The starting design was an antibody Fv directed at an adenylyltransferase/cytidyltransferase family protein from an unclassified Desulfovibrio.

Target: MRIAMYPGTFDPLTNGHLSLIRRGCEVFDQIIVAVADNTPKRPLFSHEERVNMAREALKDEPRACVEPFSGLTVEYAAQRGAC

Starting design: VH: QVQLQESGPGLVKPSETLSLTCTVSGGSISFLIFYWGWIRQPPGKGLEWIGSILSSGSTDYNPSLKSRVTISVDTSKNQFSLKMNSMTAADTAVYYCARAVLVLYLDRNLGVQETFAYWGQGTLVTVSS VL: QSALTQPPSVSGAPGQRVAISCTGSSANIGAGYAVHWYQQLPRTAPKLLIYGSNQRNSGVPDRFSGSQSGTSASLVITGLQPEDEADYFCQSTDSSTGGTVFGTGTKVTVL

Modelled complex:
């Protein structure tokens, strides 16, 4: 079983992002879409809004899950295991 | 909060085998997202990736070192280890263990890259008669 | 021999801008692989600064920025501070093996 992380701001997640995530799911058993909260730029949406929108966009892709991230800290997502 | 600590001998004779262990605390080695790596740095020089291991035992090695390197994991002890055969003076270096995640860059080639956010303190290994 | 090429040293006065190049090839950066940057203070382990070519790790000041174009990448430090005096290493991936490759390293000196 191989898991990869796809980090980004996702403000919001675009159709281009979705296409790439689904292609990644053909190569890896799971993709963790990591929504960064530590952007110095002024995002259009709050961190919570960006996470929620990404989860809605990926609701039909069981090989991907969306997690809030600060840098590369992944302990929460790793504890949840496979999504 | 995760901490990595290298342990092993600081002096190795030429032609002998180096054996190092990295002990992980404040986190689990068993999580499937983490890659556990060994990286070395000759004094005053740059970094060289030696290899990495998943908790499943799956390994990737630097091709220039692969013939003499073995990396292993012991999940019951929360440790991973490096063995390097046929040591020479050129292998004198600070040896680091590190934790990485595989970061996916999906532009065209579905590239996967190890990103090492957590490092041990490093341990100097001198190869001398 | 697949190390990424960096200048051995760069220098600047406090408050100035310095840039560190990381030059690869079509076998790594030019194949579309991102570039990570590490800072190594004297007698310490490397610390991740930039990942994915332009994303700052947690706690990294915004005066550090990264970019990538063609077969090369760049780390820029604006508003140079005395504590920025360190060695800096880039990292990418070799397309033929999938393995990690580091740059030759750059010493930043604050005058």
């Amino acid at each position: 079983m191989r898991i990869a992380m796809y980090p980004g701001t996702f403000d919001p997640l675009t159709n281009g992002h979705l296409s790439l995530i689904r292609r990644g799911c053909e190569v890896f058993d799971q993709i963790i879409v990591a929504v960064a909260d530590n952007t110095p730029k002024r995002p259009l949406f709050s961190h919570e809004e960006r996470v929620n929108m990404a989860r809605e966009a990926l609701k039909d892709e069981p090989r991907a899950c969306v997690e809030p991230f600060s840098g590369l800290t992944v302990e929460y997502a790793a504890q949840r295991g496979a999504c | 909060q995760v901490q990595l600590q290298e342990s092993g001998p600081g002096l190795v004779k030429p032609s002998e085998t180096l054996s190092l262990t990295c002990t992980v605390s404040g986190g689990s080695i068993s999580f499937l997202i983490f890659y556990w790596g060994w990286i070395r740095q000759p004094p005053g020089k740059g970094l060289e990736w030696i290899g990495s291991i998943l908790s499943s035992g799956s390994t990737d090695y630097n091709p220039s070192l692969k013939s003499r390197v073995t990396i292993s994991v012991d999940t019951s002890k929360n440790q991973f280890s490096l063995k390097m055969n046929s040591m020479t003076a050129a292998d004198t270096a600070v040896y680091y263990c590190a934790r990485a995640v595989l970061v996916l860059y999906l532009d065209r080639n579905l590239g996967v890259q190890e990103t090492f956010a957590y490092w041990g303190q490093g341990t100097l290994v001198t190869v001398s008669s | 021999q697949s190390a990424l090429t960096q200048p051995p040293s760069v220098s600047g006065a406090p408050g100035q801008r310095v840039a560190i190049s990381c030059t690869g090839s079509s076998a790594n950066i030019g194949a579309g692989y991102a570039v990570h940057w590490y800072q190594q203070l004297p007698r310490t382990a490397p610390k991740l600064l930039i990942y994915g070519s332009n994303q700052r790790n947690s706690g990294v000041p915004d005066r550090f920025s990264g970019s990538q174009s063609g077969t090369s990448a760049s780390l820029v430090i604006t508003g140079l501070q005395p504590e920025d005096e360190a060695d800096y290493f880039c990292q990418s991936t070799d397309s033929s093996t999938g393995g990690t490759v580091f740059g030759t390293g750059t010493k930043v000196t604050v005058l």

Residues are numbered sequentially along each chain. All structures and outcomes here are unverified computational predictions.

The heavy chain's third loop, CDR-H3, made most of the contacts. Its L102 and L104 formed backbone hydrogen bonds with target strand residue M5, its L106 and L110 rested on the helix bearing target L20 and R23, and its R99 formed a salt bridge with target E75. CDR-H1 covered target I3 and A78, while light-chain Y51 lay against target P7.

## Variant 1

The first variant combined heavy-chain L54->S + V101->I + L106->N. L54 had no stable contact, V101 grazed target M5 and V74, and L106 lay against target Y6 and L20. From what the model said, the combination likely enhanced binding, and it became the working design.

I101 packed against M5 and V74, whereas N106 kept only L20 and S54 made no contact. Isoleucine's extra carbon may have filled a hydrophobic gap, but no substitution could be credited alone.

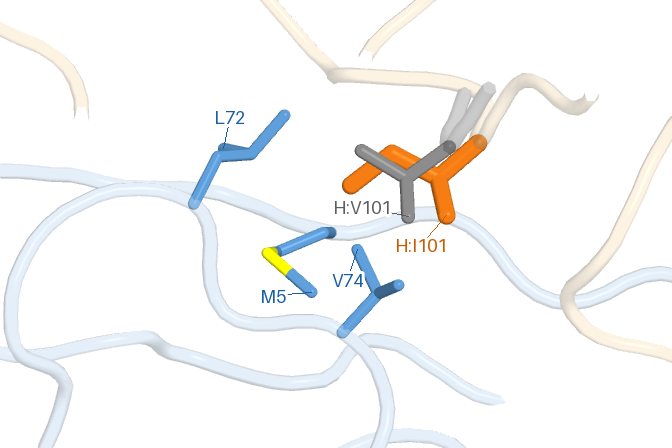
Heavy-chain V101->I near target M5, L72 and V74, with the old side chain gray, the new one orange and target residues blue. Each close-up shows one of several predicted models, with close polar atoms joined by dashes; the text counts only contacts that most of the models share.

## Variant 2

Next came heavy-chain R99->S + L110->G with light-chain N57->W. R99 paired with target E75, L110 covered target R23, G24 and V27, and N57 brushed target L72. Our model estimated that these substitutions diminished binding, so they were dropped.

S99 lost the salt bridge, G110 only skimmed R23, and W57 only skimmed target G71. Glycine has no side chain to cover the helix, a plausible but unisolated cause.

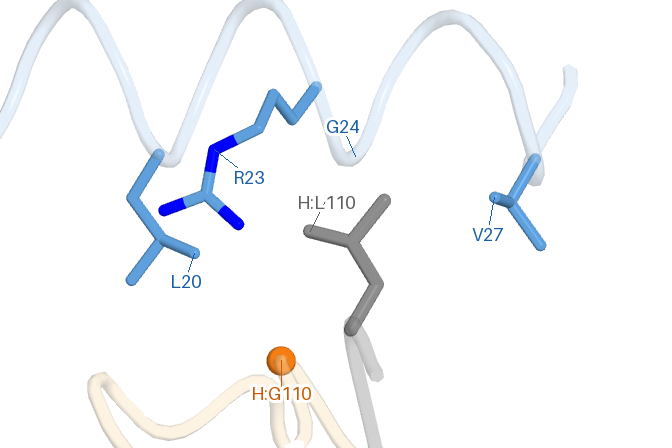
Heavy-chain L110->G beside target L20, R23, G24 and V27.

## Variant 3

Heavy-chain R99->N + L110->I + A117->D altered the same salt bridge and helix contact, plus an alanine with no steady partner. With these introduced, binding was predicted to stay about the same, and the working design stood.

N99 rested on target V74, I110 packed against target L20, R23 and V27, and D117 grazed target L72, T73 and V74. The salt bridge thus appeared dispensable in this setting, and isoleucine seemed an adequate hydrophobic replacement.

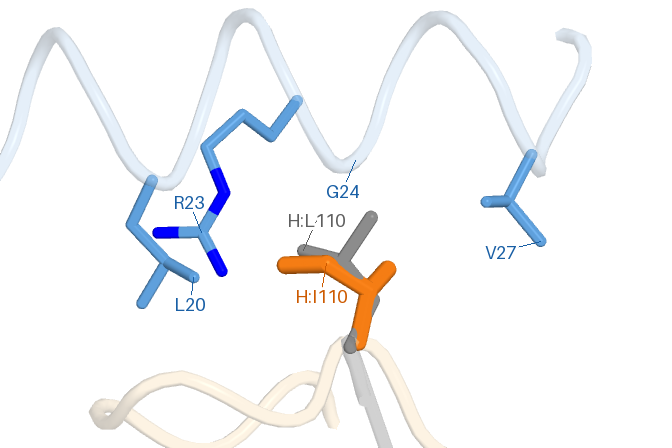
Heavy-chain L110->I beside target L20, R23, G24 and V27.

## Variant 4

Heavy-chain Y35->Q replaced a CDR-H1 tyrosine that lightly touched target R2 and I3. According to the model, it likely had no effect on binding, and it was not kept.

Q35 made no stable contact, and heavy-chain F31 left target A78. In this pose, the tyrosine apparently contributed little.

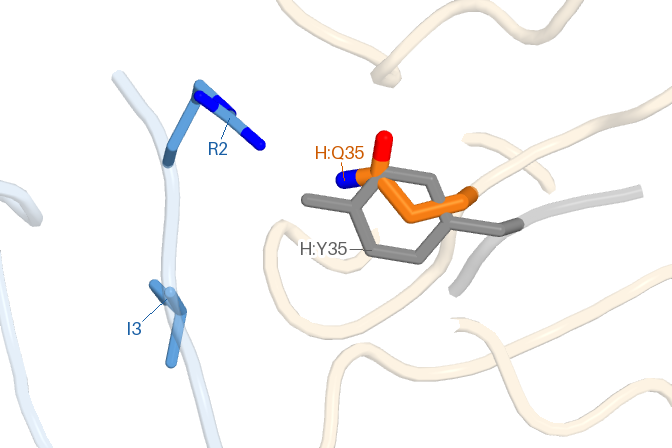
Heavy-chain Y35->Q near target R2 and I3.

## Variant 5

Heavy-chain T115->K was joined by light-chain R56->I + S58->Q. T115 brushed target L72, S58 brushed target L72 and T73, and R56 had no steady contact. Our model estimated that binding was essentially unchanged, and none was retained.

No new side chain engaged the target, suggesting that one peripheral set of residues had replaced another.

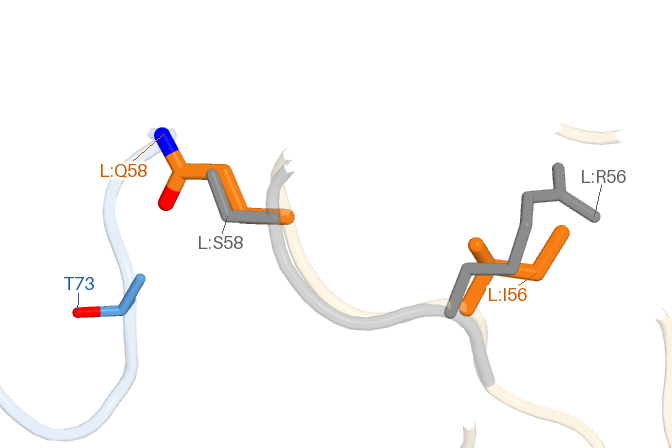
Light-chain S58->Q + R56->I near target T73, with the old binder superposed on the new pose.

## Variant 6

Heavy-chain N106->P changed the asparagine resting on target L20. With proline introduced, binding was expected to improve, and this became the working design.

P106 packed against target Y6, although heavy-chain V112 lost target F28. A nonpolar ring probably suited this hydrophobic patch better than an amide, and proline may also have stiffened the loop.

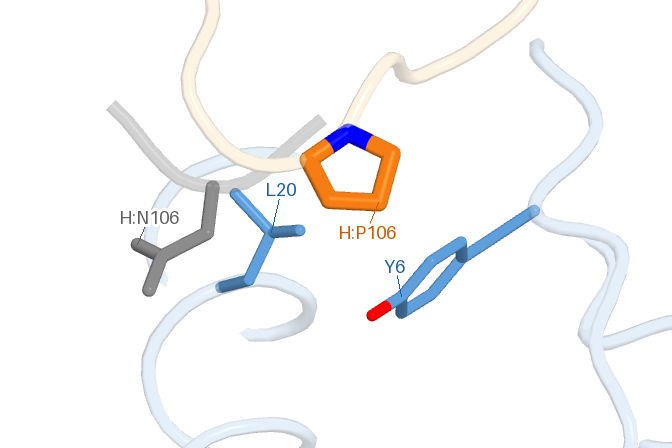
Heavy-chain N106->P beside target Y6 and L20.

## Variant 7

Heavy-chain S56->D replaced a CDR-H2 serine that just reached target M1. From what the model said, it likely strengthened binding, and it was carried forward.

D56 hydrogen-bonded to the M1 backbone, and heavy-chain P106 now packed on target L20. The longer carboxylate side chain, a good acceptor, may have anchored the beginning of the target chain.

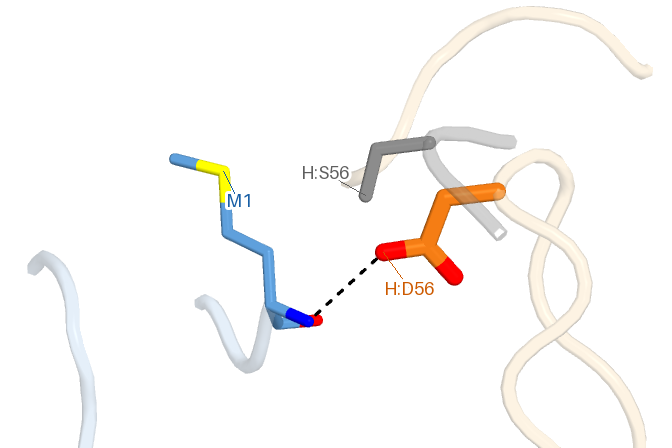
Heavy-chain S56->D beside target M1.

## Variant 8

Heavy-chain N109->E changed a CDR-H3 residue with no stable target contact. Our model estimated that it greatly diminished binding, so N109 stayed.

E109 made no contact either, but the pose shifted. Heavy-chain D60 lost the working design's salt bridge to target R2, and heavy-chain L102 left target F28. Direct contacts did not explain the shift, though the asparagine may have supported the loop's shape.

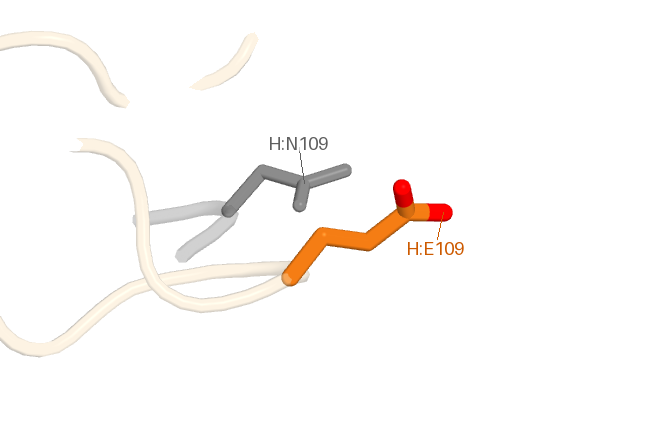
Heavy-chain N109->E, with no target residue close enough to be drawn.

## Variant 9

Heavy-chain Y35->F removed the hydroxyl from a tyrosine that by now hydrogen-bonded to the backbone of target I3. With this substitution, binding was predicted to weaken, and the tyrosine was kept.

F35 packed against target R2 but could not form the bond, and heavy-chain I101 lost target V74. The hydroxyl seemed to matter once positioned to bond, which would explain why glutamine had been tolerated earlier.

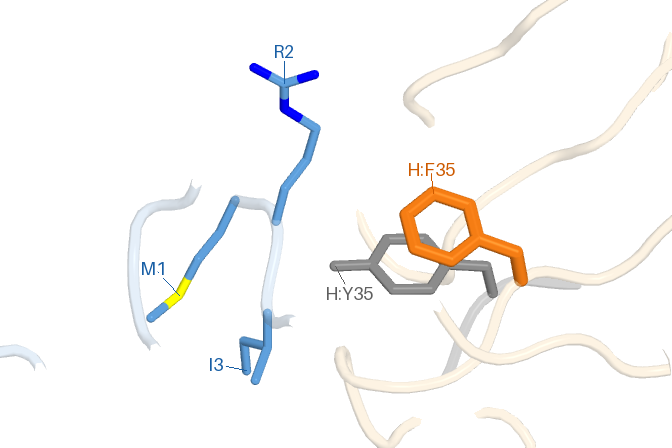
Heavy-chain Y35->F near target M1, R2 and I3.

## Variant 10

Heavy-chain F31->N + F34->Y accompanied light-chain N57->P. F31 no longer had a steady contact, F34 lay on target A78 and Q79, and N57 grazed target T73. The model indicated that the combination likely enhanced binding, and it became the working design.

Y34 hydrogen-bonded to the backbone of target Y76 and A78, while N31 and P57 made only glancing contacts. Heavy-chain I33 gained target Y76, and heavy-chain I101 and V103 gained target T73. The added hydroxyl offered a plausible explanation, but it was not tested alone.

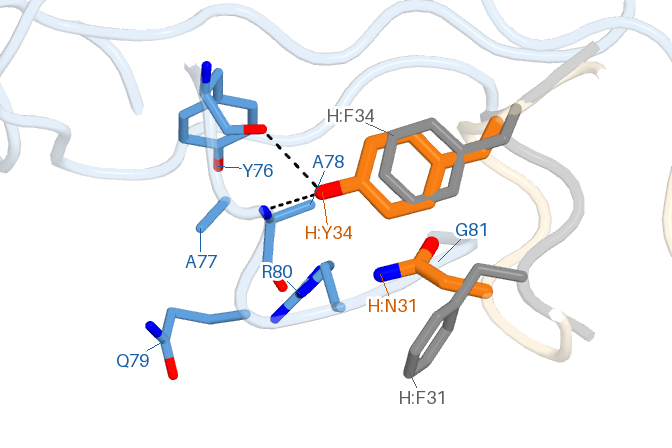
Heavy-chain F34->Y + F31->N beside the target loop from Y76 to G81.

## Variant 11

Heavy-chain V103->I enlarged a side chain resting on target T73. Our model estimated that binding barely changed, so valine remained.

I103 kept T73 and reached target P7. The site evidently had room for another carbon without rewarding it.

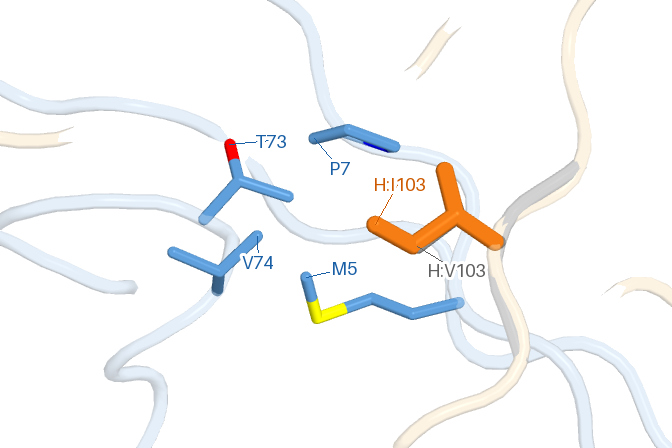
Heavy-chain V103->I near target M5, P7, T73 and V74.

## Variant 12

Heavy-chain L110->E replaced the leucine now covering target L20 and R23. With glutamate introduced, binding was expected to weaken sharply, and the variant was discarded.

E110 made no stable contact, even with the positively charged R23. The pose shifted, breaking the salt bridge between heavy-chain D60 and target R2. Leucine had probably been using the nonpolar stem of R23, a surface poorly suited to a carboxylate.

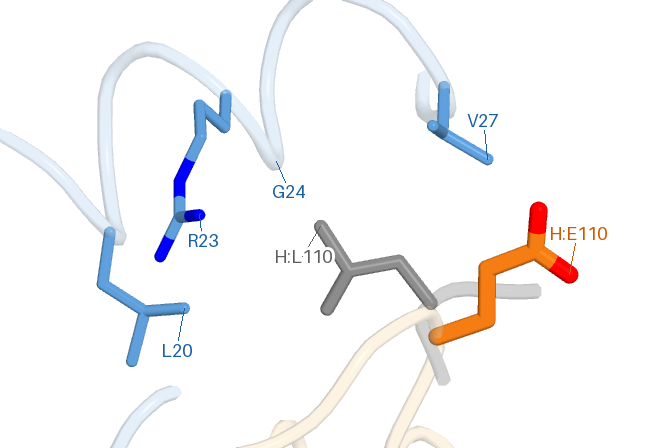
Heavy-chain L110->E near target L20, R23, G24 and V27.

## Variant 13

Light-chain S58->G removed a side chain that brushed target L72 and E75. From what the model said, it likely left binding unaffected, and it was not adopted.

G58 skimmed target T73. Heavy-chain I33 and Y34 both lost target Y76, so those particular contacts appeared nonessential.

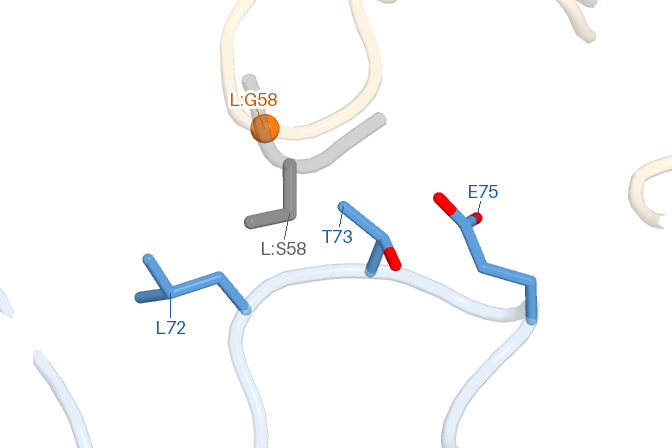
Light-chain S58->G near target L72, T73 and E75.

## Variant 14

Heavy-chain L110->D placed a shorter acid where leucine packed on target L20 and R23. Our model estimated a large loss of binding, and leucine was retained.

D110 only grazed R23, and heavy-chain D60 again lost target R2. Together with the glutamate result, this suggested that the helix called for hydrophobic packing rather than charge pairing.

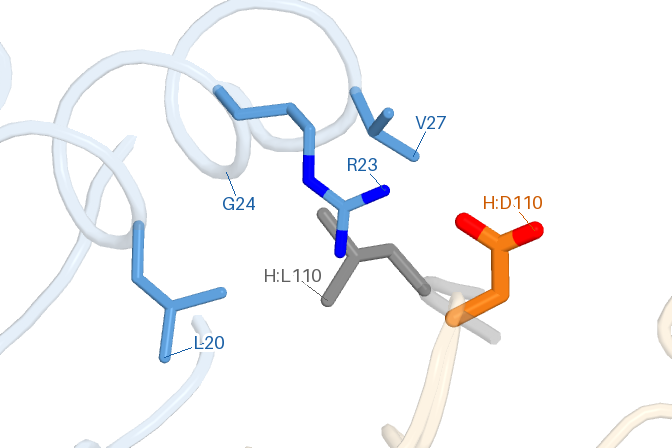
Heavy-chain L110->D near target L20, R23, G24 and V27.

## Variant 15

Heavy-chain Y35->Q + L104->I was combined with light-chain N54->D. Y35 bonded to the target I3 backbone, L104 bonded to target M5 and packed on target Y6 and L20, and N54 had no steady contact. With all three introduced, binding was predicted to weaken greatly, and the working design stood.

Q35 and D54 made no stable contact. I104 kept M5 and Y6 but exchanged L20 for target A4 and I31, while heavy-chain S58 lost its bond to target M1. Losing the tyrosine's bond probably contributed, as in variant 9, although the share due to isoleucine's different branching could not be separated.

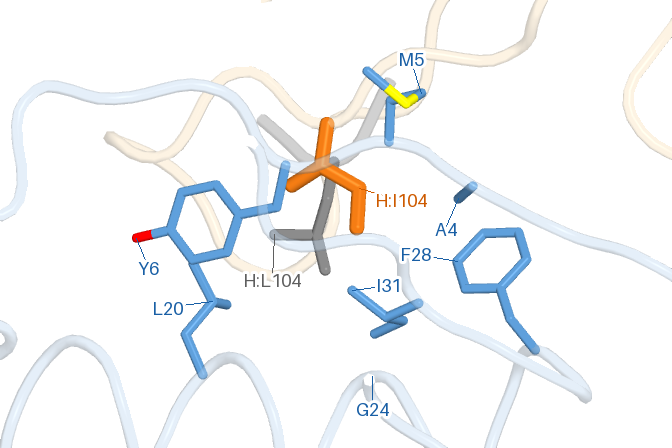
Heavy-chain L104->I among target A4, M5, Y6, L20, G24, F28 and I31.

## What the target favored

The best design was variant 10, predicted to bind far better than the start, with a confidently modelled interface. It carried heavy-chain F31->N + F34->Y + L54->S + S56->D + V101->I + L106->P and light-chain N57->P.

Final design: VH: QVQLQESGPGLVKPSETLSLTCTVSGGSISNLIYYWGWIRQPPGKGLEWIGSISSDGSTDYNPSLKSRVTISVDTSKNQFSLKMNSMTAADTAVYYCARAILVLYPDRNLGVQETFAYWGQGTLVTVSS VL: QSALTQPPSVSGAPGQRVAISCTGSSANIGAGYAVHWYQQLPRTAPKLLIYGSNQRPSGVPDRFSGSQSGTSASLVITGLQPEDEADYFCQSTDSSTGGTVFGTGTKVTVL

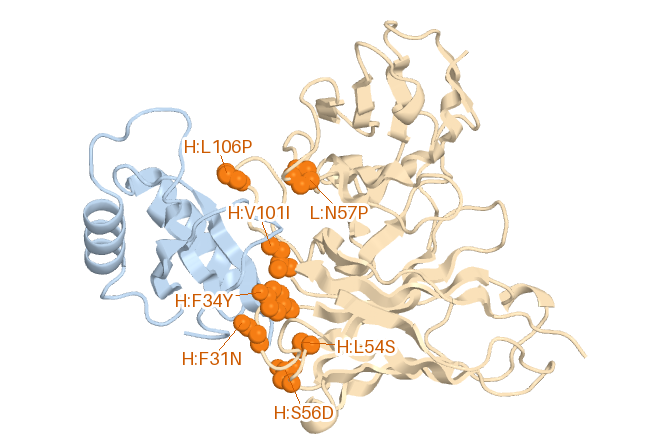
The final complex, with the target pale blue, the binder pale orange and side chains that differ from the start as orange spheres.

The predictions favored a hydrophobic CDR-H3 held to target M5 by the backbones of heavy-chain L102 and L104. Around it, they favored nonpolar heavy-chain side chains: proline at 106 against target L20, leucine or possibly isoleucine at 110 against L20 and R23, and isoleucine or valine at 101 and 103 beside target T73 and V74.

Exposed target backbone was best met by polar groups, with heavy-chain D56 bonding to M1, Y35 to I3 and, less certainly as a source of gain, Y34 to the loop around A78. Heavy-chain D60 paired with target R2 in the best design, whereas the light-chain rim offered little clear gain. The predictions argued against acids at heavy-chain 110, glutamate at 109, and removing the Y35 hydroxyl once its hydrogen bond had formed.